Side-chain changes in a minibinder against a histidine triad protein

The target was a histidine triad (HIT) protein from Pseudomonadota.

Target sequence: MVPYNSENIFAKILSGEANCIAVYEDEFTLAFMDIMPQTDGHTLVIPKEPAETLFELSEEGLGACTRTLKTVATAVQSAFECPGVMIAQLNGSVAGQTVPHFHFHIIPRYADGSSVRAHGHKMEDTEKLQGFAERIRACL

Starting binder sequence: GNAKEYAVLVIAETPEGNAVVIVAFFNREPTEEDIRRVKEAAREFAASKGLEDVKLEVRIIEL

Backbone model:
Amino acid sequence: MVPYNSENIFAKILSGEANCIAVYEDEFTLAFMDIMPQTDGHTLVIPKEPAETLFELSEEGLGACTRTLKTVATAVQSAFECPGVMIAQLNGSVAGQTVPHFHFHIIPRYADGSSVRAHGHKMEDTEKLQGFAERIRACL
Amino acid sequence: GNAKEYAVLVIAETPEGNAVVIVAFFNREPTEEDIRRVKEAAREFAASKGLEDVKLEVRIIEL
């Protein structure tokens, strides 16, 4: 059992100590724009309960996140008219998890996959992300 | 909605406890073939992350 460290950036977003560009929120979940997107429209879904990985997340939390995931991913696909969407979740630093709070990635994929790979670790412009969020919200 | 929807989550976990999850959605009950394809995608994704000796677990969530 991995203890939850509440000093991570997603915990700060949930507590209100840090800002995010939200696209959807309900009692149990929050979805918001990734600020270092792999592609335009890259969105995250997190549970509000403190859990680092899938293995600490309650069954109820997983269900709520998966329902939000379906709703938001559908809106992302509509908003960006992308031919594909990759949905992934990573557990442990060896697997590529960098924030120790459970999160689903919604990553739009386009026919030119090479440009996708070029942008995965670069901070994106805030106004651009706000515009993307508005497009996603309009498709909810 | 009236139509039942499903999420198939395939968890590819190493003996050390690192794991990746691939999710696919279906507007009908997933078949054995559907699950097999998602499992193959999960194995491929795990390999792309350098994860070795993974065991696959499947969870089906009715949405």

All structures and binding effects described here were predicted by computation, and none was measured.

The first mutant, L9S+V23F, changed two strand residues of the binder: L9 had rested against target L62, and V23 against target L69, I87 and F104. It was predicted to lose much of its affinity. No reliable binding pose emerged. Serine probably left a hydrophobic patch uncovered, and phenylalanine may have been too large for the valine's space.

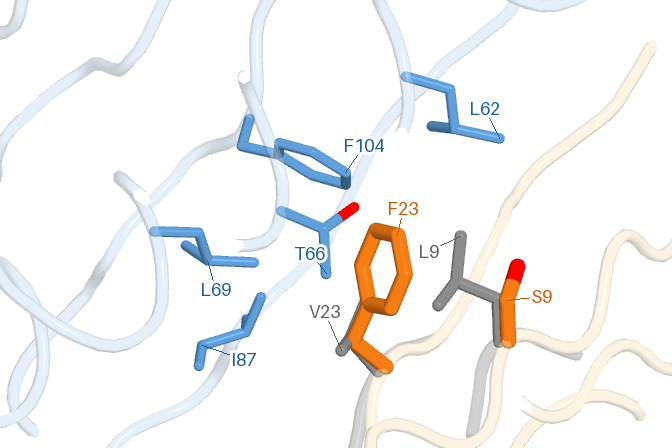
L9S+V23F laid onto the earlier pose near target L62, L69, I87 and F104, with old side chains gray, new ones orange and target residues blue. These views use one predicted model apiece and draw its polar contacts as dashes; some don't hold up in repeat predictions, and the text doesn't count them.

I11L+N27D altered a strand isoleucine touching target L54 and a loop asparagine that grazed target K70. Put simply, the pair was predicted to make the binder stick less tightly. L11 reached target F55 as well as L54, while D27 had no lasting partner. The contacts did not clearly explain the loss, though leucine generally suits a strand less well than isoleucine.

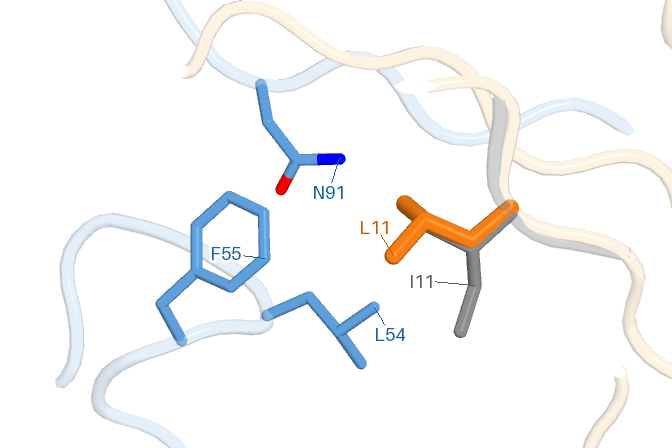
I11L beside target L54, F55 and N91.

In L51F+E62R, the original loop leucine had lain against target V94 and A95, and the strand glutamate had only brushed target R67. The mutant's computed affinity decreased sharply. Both new residues kept the same partners, so the cause was unclear. The ring may have fitted poorly, or the arginine may have been repelled by target R67.

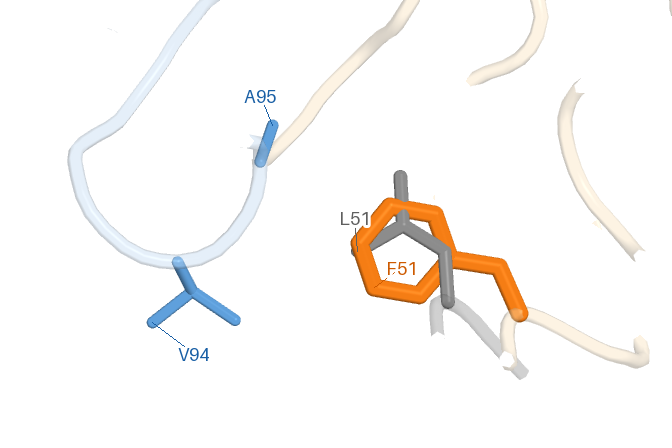
L51F beside target V94 and A95.

V21F+L63P replaced a valine in the binder's second strand, which touched target Q89 and shared a backbone hydrogen bond with it, and the terminal leucine, which met target T66, R67 and K70. As modeled, the pair appeared to impair binding severely. The binder could not be placed with confidence, perhaps because the ring crowded the paired strands or proline covered the target helix poorly.

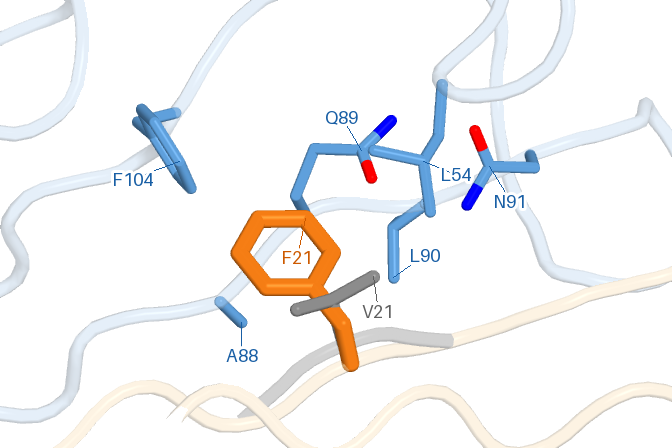
V21F laid onto the earlier pose near target L54, Q89 and F104.

E13W+V21S changed the same valine together with a first-strand glutamate that leaned on target F55. The combination greatly impaired predicted binding. No dependable pose remained. Serine offers less nonpolar surface and less strand preference than valine, although the bulky tryptophan could also have been responsible.

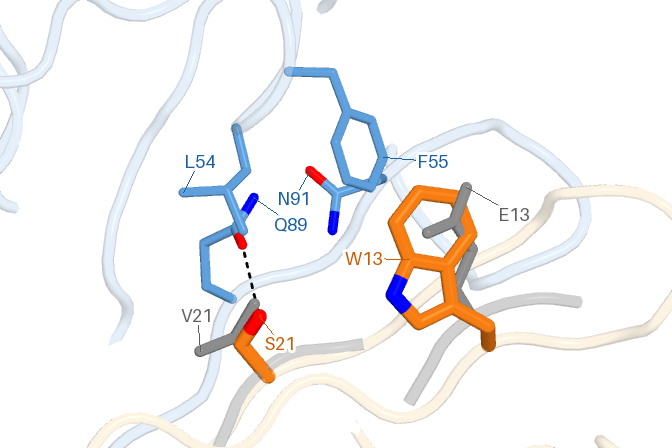
E13W+V21S with target L54, F55, Q89 and N91.

A19S+I61N involved two more strand positions. Binder A19 had touched target F55 and N91, hydrogen bonding to the latter through its backbone, and binder I61 had covered target L62 and T66. Predicted binding deteriorated badly. The complex became uncertain, plausibly because polar groups are costly to bury at these contacts.

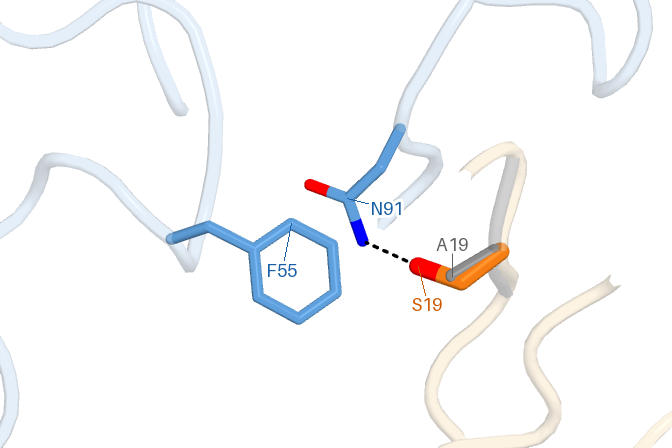
A19S beside target F55 and N91.

E13R+A24G, still made from the starting binder, replaced the glutamate on target F55 and a second-strand alanine with no stable target contact. This mutant was predicted to gain a great deal of affinity, and it became the best design so far, with both changes carried forward. R13 still lay on target F55, and G24 had no steady partner. Nearby, however, binder I22 now met target A88, and binder V23 formed a backbone hydrogen bond with target I87. Glycine may have let the strand settle into a longer pairing, and arginine may have suited the aromatic ring, but neither change was tested alone.

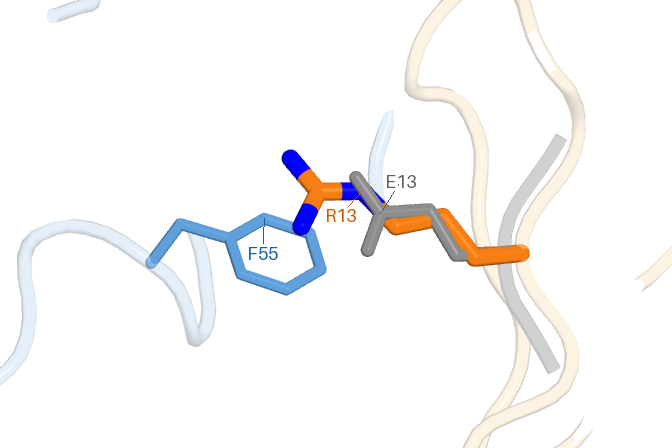
E13R beside target F55.

On this new background, V21Q+L63W replaced the valine paired with target Q89 and the leucine on target T66, R67 and K70. The binder was expected to stick far less tightly as a result. It had no convincing pose. Glutamine may have been too long and polar for the strand junction, or tryptophan too broad for the helix surface.

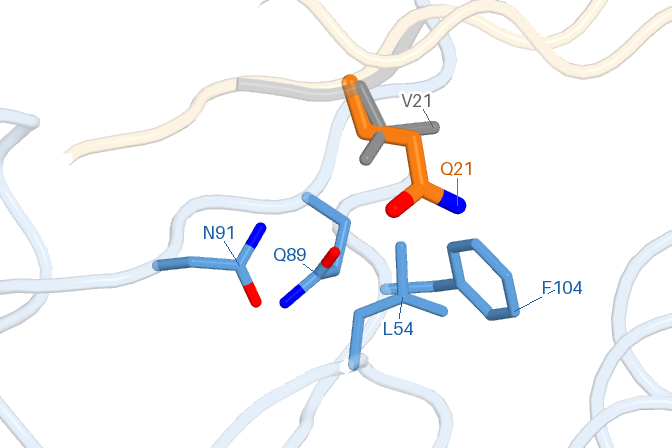
V21Q laid onto the earlier pose near target L54, Q89, N91 and F104.

G17L+V20Y enlarged two second-strand residues, a glycine that skimmed target F55 and a valine in contact with target L90. The mutant's predicted affinity fell steeply. Its position on the target was unresolved, suggesting that there was little room for added bulk at one or both sites.

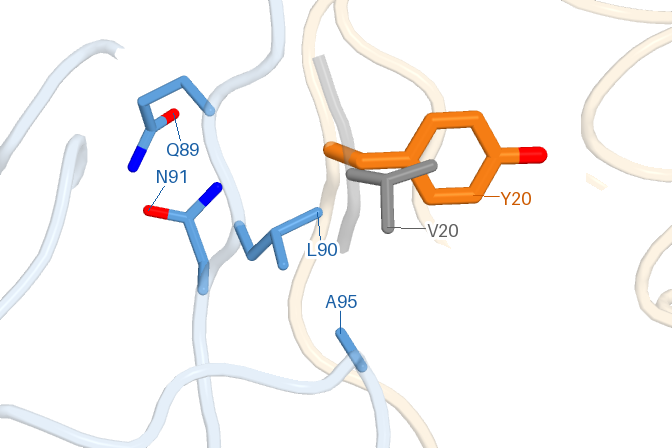
V20Y with target Q89, L90, N91 and A95.

N18D+A41V changed a strand asparagine next to target V94 and a helix alanine without a regular target partner. In the model, the pair left binding about the same, and it was not carried forward. D18 still touched target V94, probably because aspartate closely matches asparagine in shape, and V41 stayed out of steady contact.

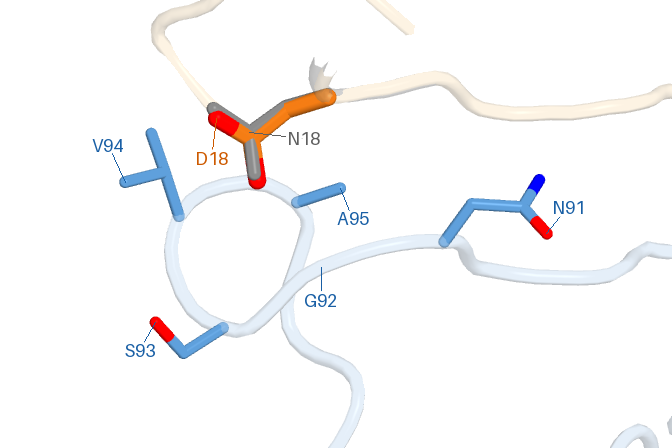
N18D near target N91, S93, V94 and A95.

V23D+K49Q replaced the valine nestled among target L69, I87 and F104, along with a helix lysine that lay across target L90. The pair was notable for a severe drop in predicted binding. No trustworthy complex was obtained. Burying a carboxylate among hydrophobic residues was the likeliest cause, though the lysine change may have contributed.

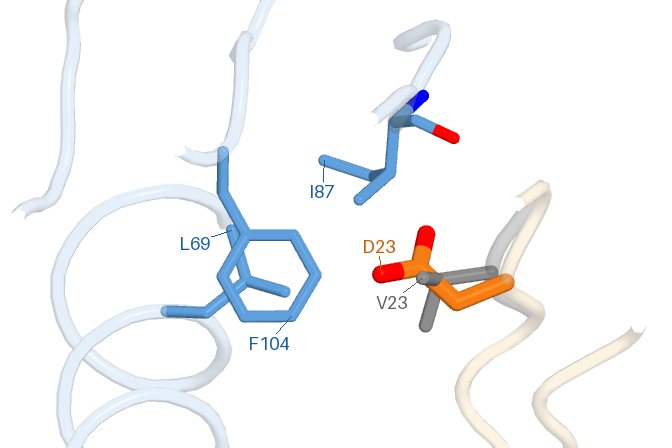
V23D laid onto the earlier pose among target L69, I87 and F104.

R13N+V23W changed that valine again, together with the arginine on target F55. Computed binding deteriorated greatly, and the pose was indeterminate. Taken with the phenylalanine and aspartate mutants, this suggested that binder position 23 needed a compact nonpolar side chain, although each mutant carried a second change.

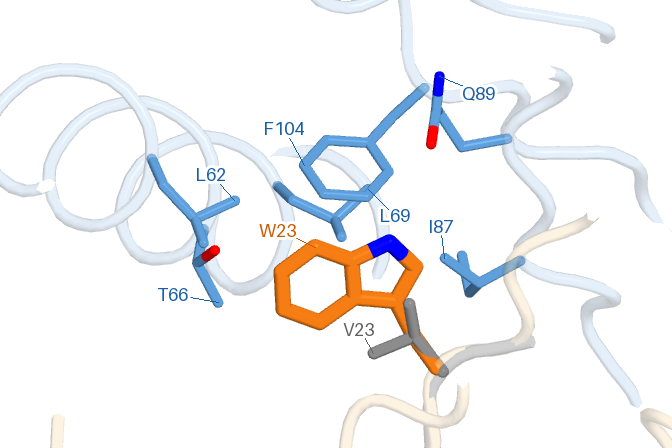
V23W laid onto the earlier pose near target T66, L69, I87 and F104.

V21W+L63E returned to the valine beside target Q89 and the leucine on target T66, R67 and K70. The mutant lost much of its predicted affinity and had no well-defined pose. Larger, smaller and more polar replacements at binder position 21 had now all accompanied heavy losses. Valine's compact, branched shape probably mattered, though its effect was never isolated.

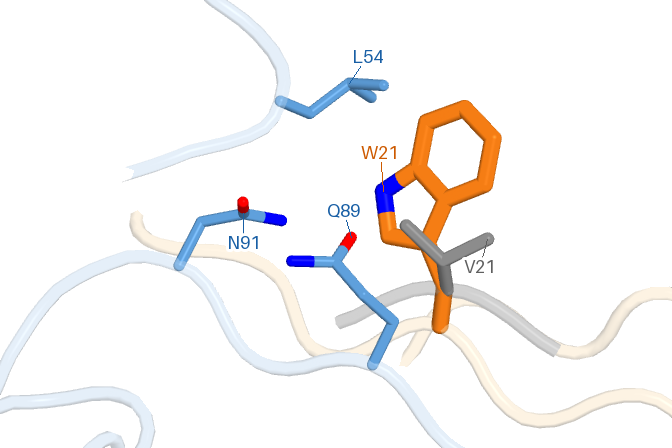
V21W beside target L54, Q89 and N91.

F45W+L51V altered a helix phenylalanine covering target M86, A88 and L90, and the loop leucine on target V94 and A95. In short, the modeled binder stuck much less tightly. W45 kept the same partners, but V51 reached only target A95. The shorter side chain may have left a gap at target V94, and the larger ring may have fitted less well.

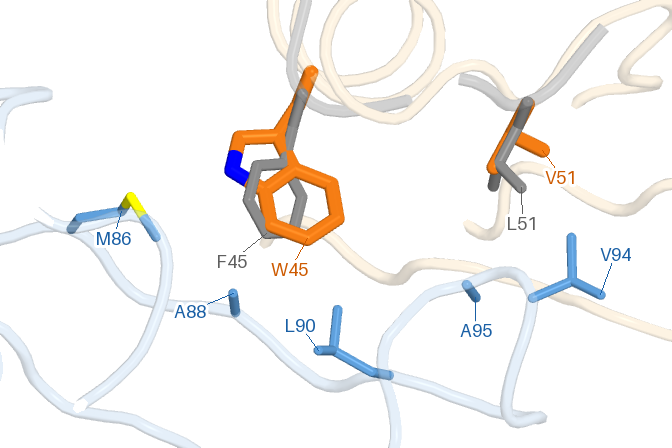
F45W+L51V with target M86, A88, L90, V94 and A95.

In A7E+F25I, both on strands, the alanine had made only glancing contact with target T66, while the phenylalanine had pressed against target L69 and K70. Predicted affinity decreased by a wide margin. No binding arrangement could be assigned reliably. Isoleucine may have lacked the ring's reach, or glutamate may have brought charge into a tight space.

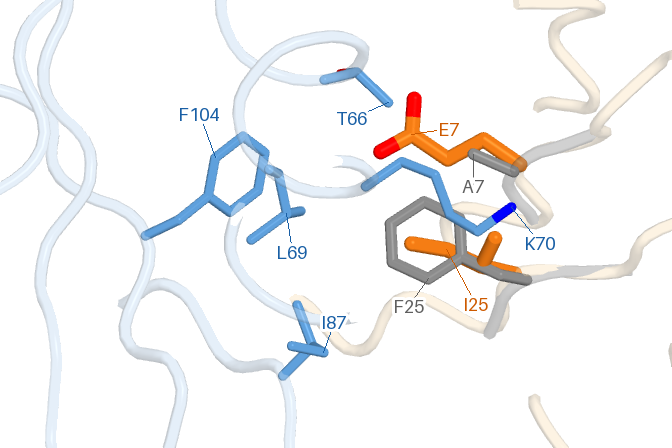
A7E+F25I laid onto the earlier pose near target T66, L69, K70 and I87.

K49R+E52K replaced the lysine on target L90 and a loop glutamate with no persistent target contact. When modeled, it appeared to weaken binding greatly. R49 exchanged the contact with target L90 for a hydrogen bond to the backbone of target A95, K52 found no stable partner, and binder R59 gained a contact with target L62. The new interactions may not have made up for the lost packing, or the charge reversal may have been costly.

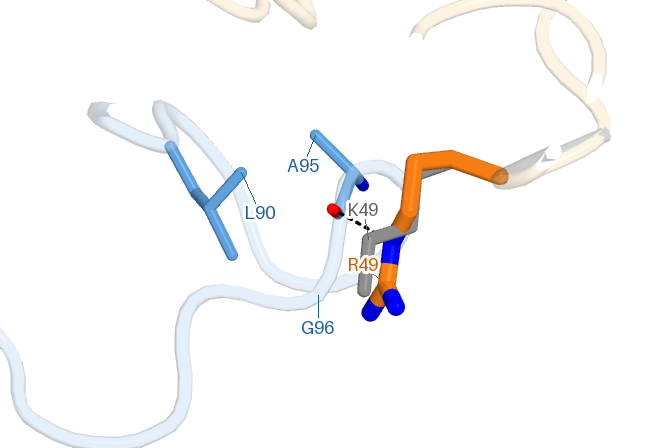
K49R near target L90, A95 and G96.

F26A+R36E changed a second-strand phenylalanine and a helix arginine, neither of which had touched the target consistently. The pair deserved attention because it improved predicted binding, and both changes were kept. Neither new residue made steady contact either, so the contacts did not explain the gain. An indirect effect on the binder's shape or charge was possible.

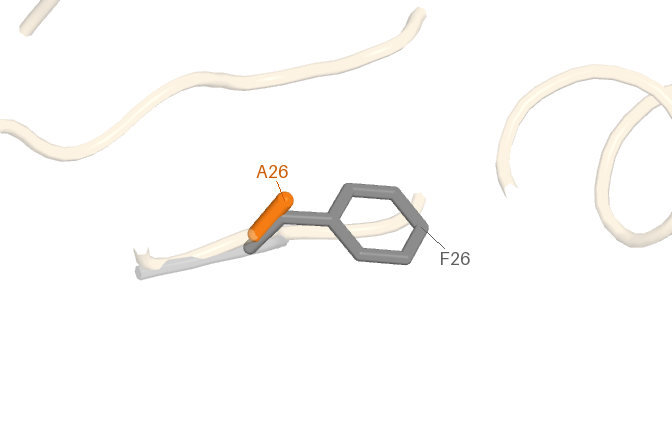
F26A, with no target residue close enough to be drawn.

The best design overall was E13R+A24G+F26A+R36E, which had a confidently modeled interface and was predicted to bind far better than the starting binder.

Final binder sequence: GNAKEYAVLVIARTPEGNAVVIVGFANREPTEEDIERVKEAAREFAASKGLEDVKLEVRIIEL

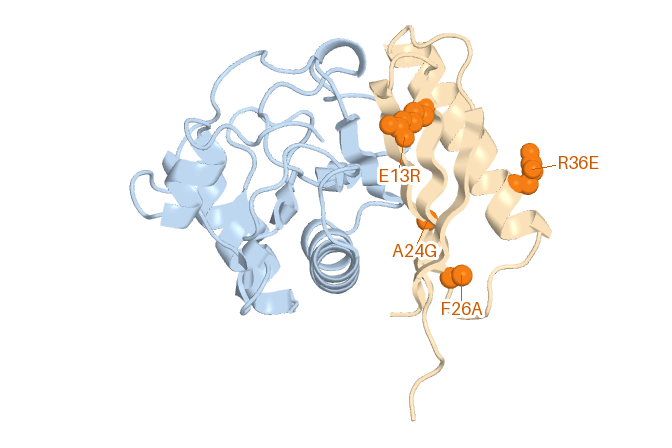
The whole final complex, with the target pale blue, the binder pale orange and the side chains that differ from the start as orange spheres.

The predictions favored a binder strand paired with the target's strand, with backbone hydrogen bonds from binder A19, V21 and V23 to target N91, Q89 and I87. Compact nonpolar side chains did best at these positions and at binder V20. Around them, the favored design kept binder L9, F25, I61 and L63 against the target helix, I11 on target L54, F45 and K49 over target L90, and L51 on target V94 and A95. Salt bridges joined binder E5 to target K70 and binder R59 to target E59, though neither was varied.

The predictions also favored binder R13 with G24, and A26 with E36, each known only as a pair, and they tolerated D18 with V41. They disfavored mutants that put bulky or polar side chains at binder positions 19, 20, 21 or 23, made the hydrophobic helix contacts polar, or resized binder L51. Because every mutant carried two changes, the preference at any single position remained an inference.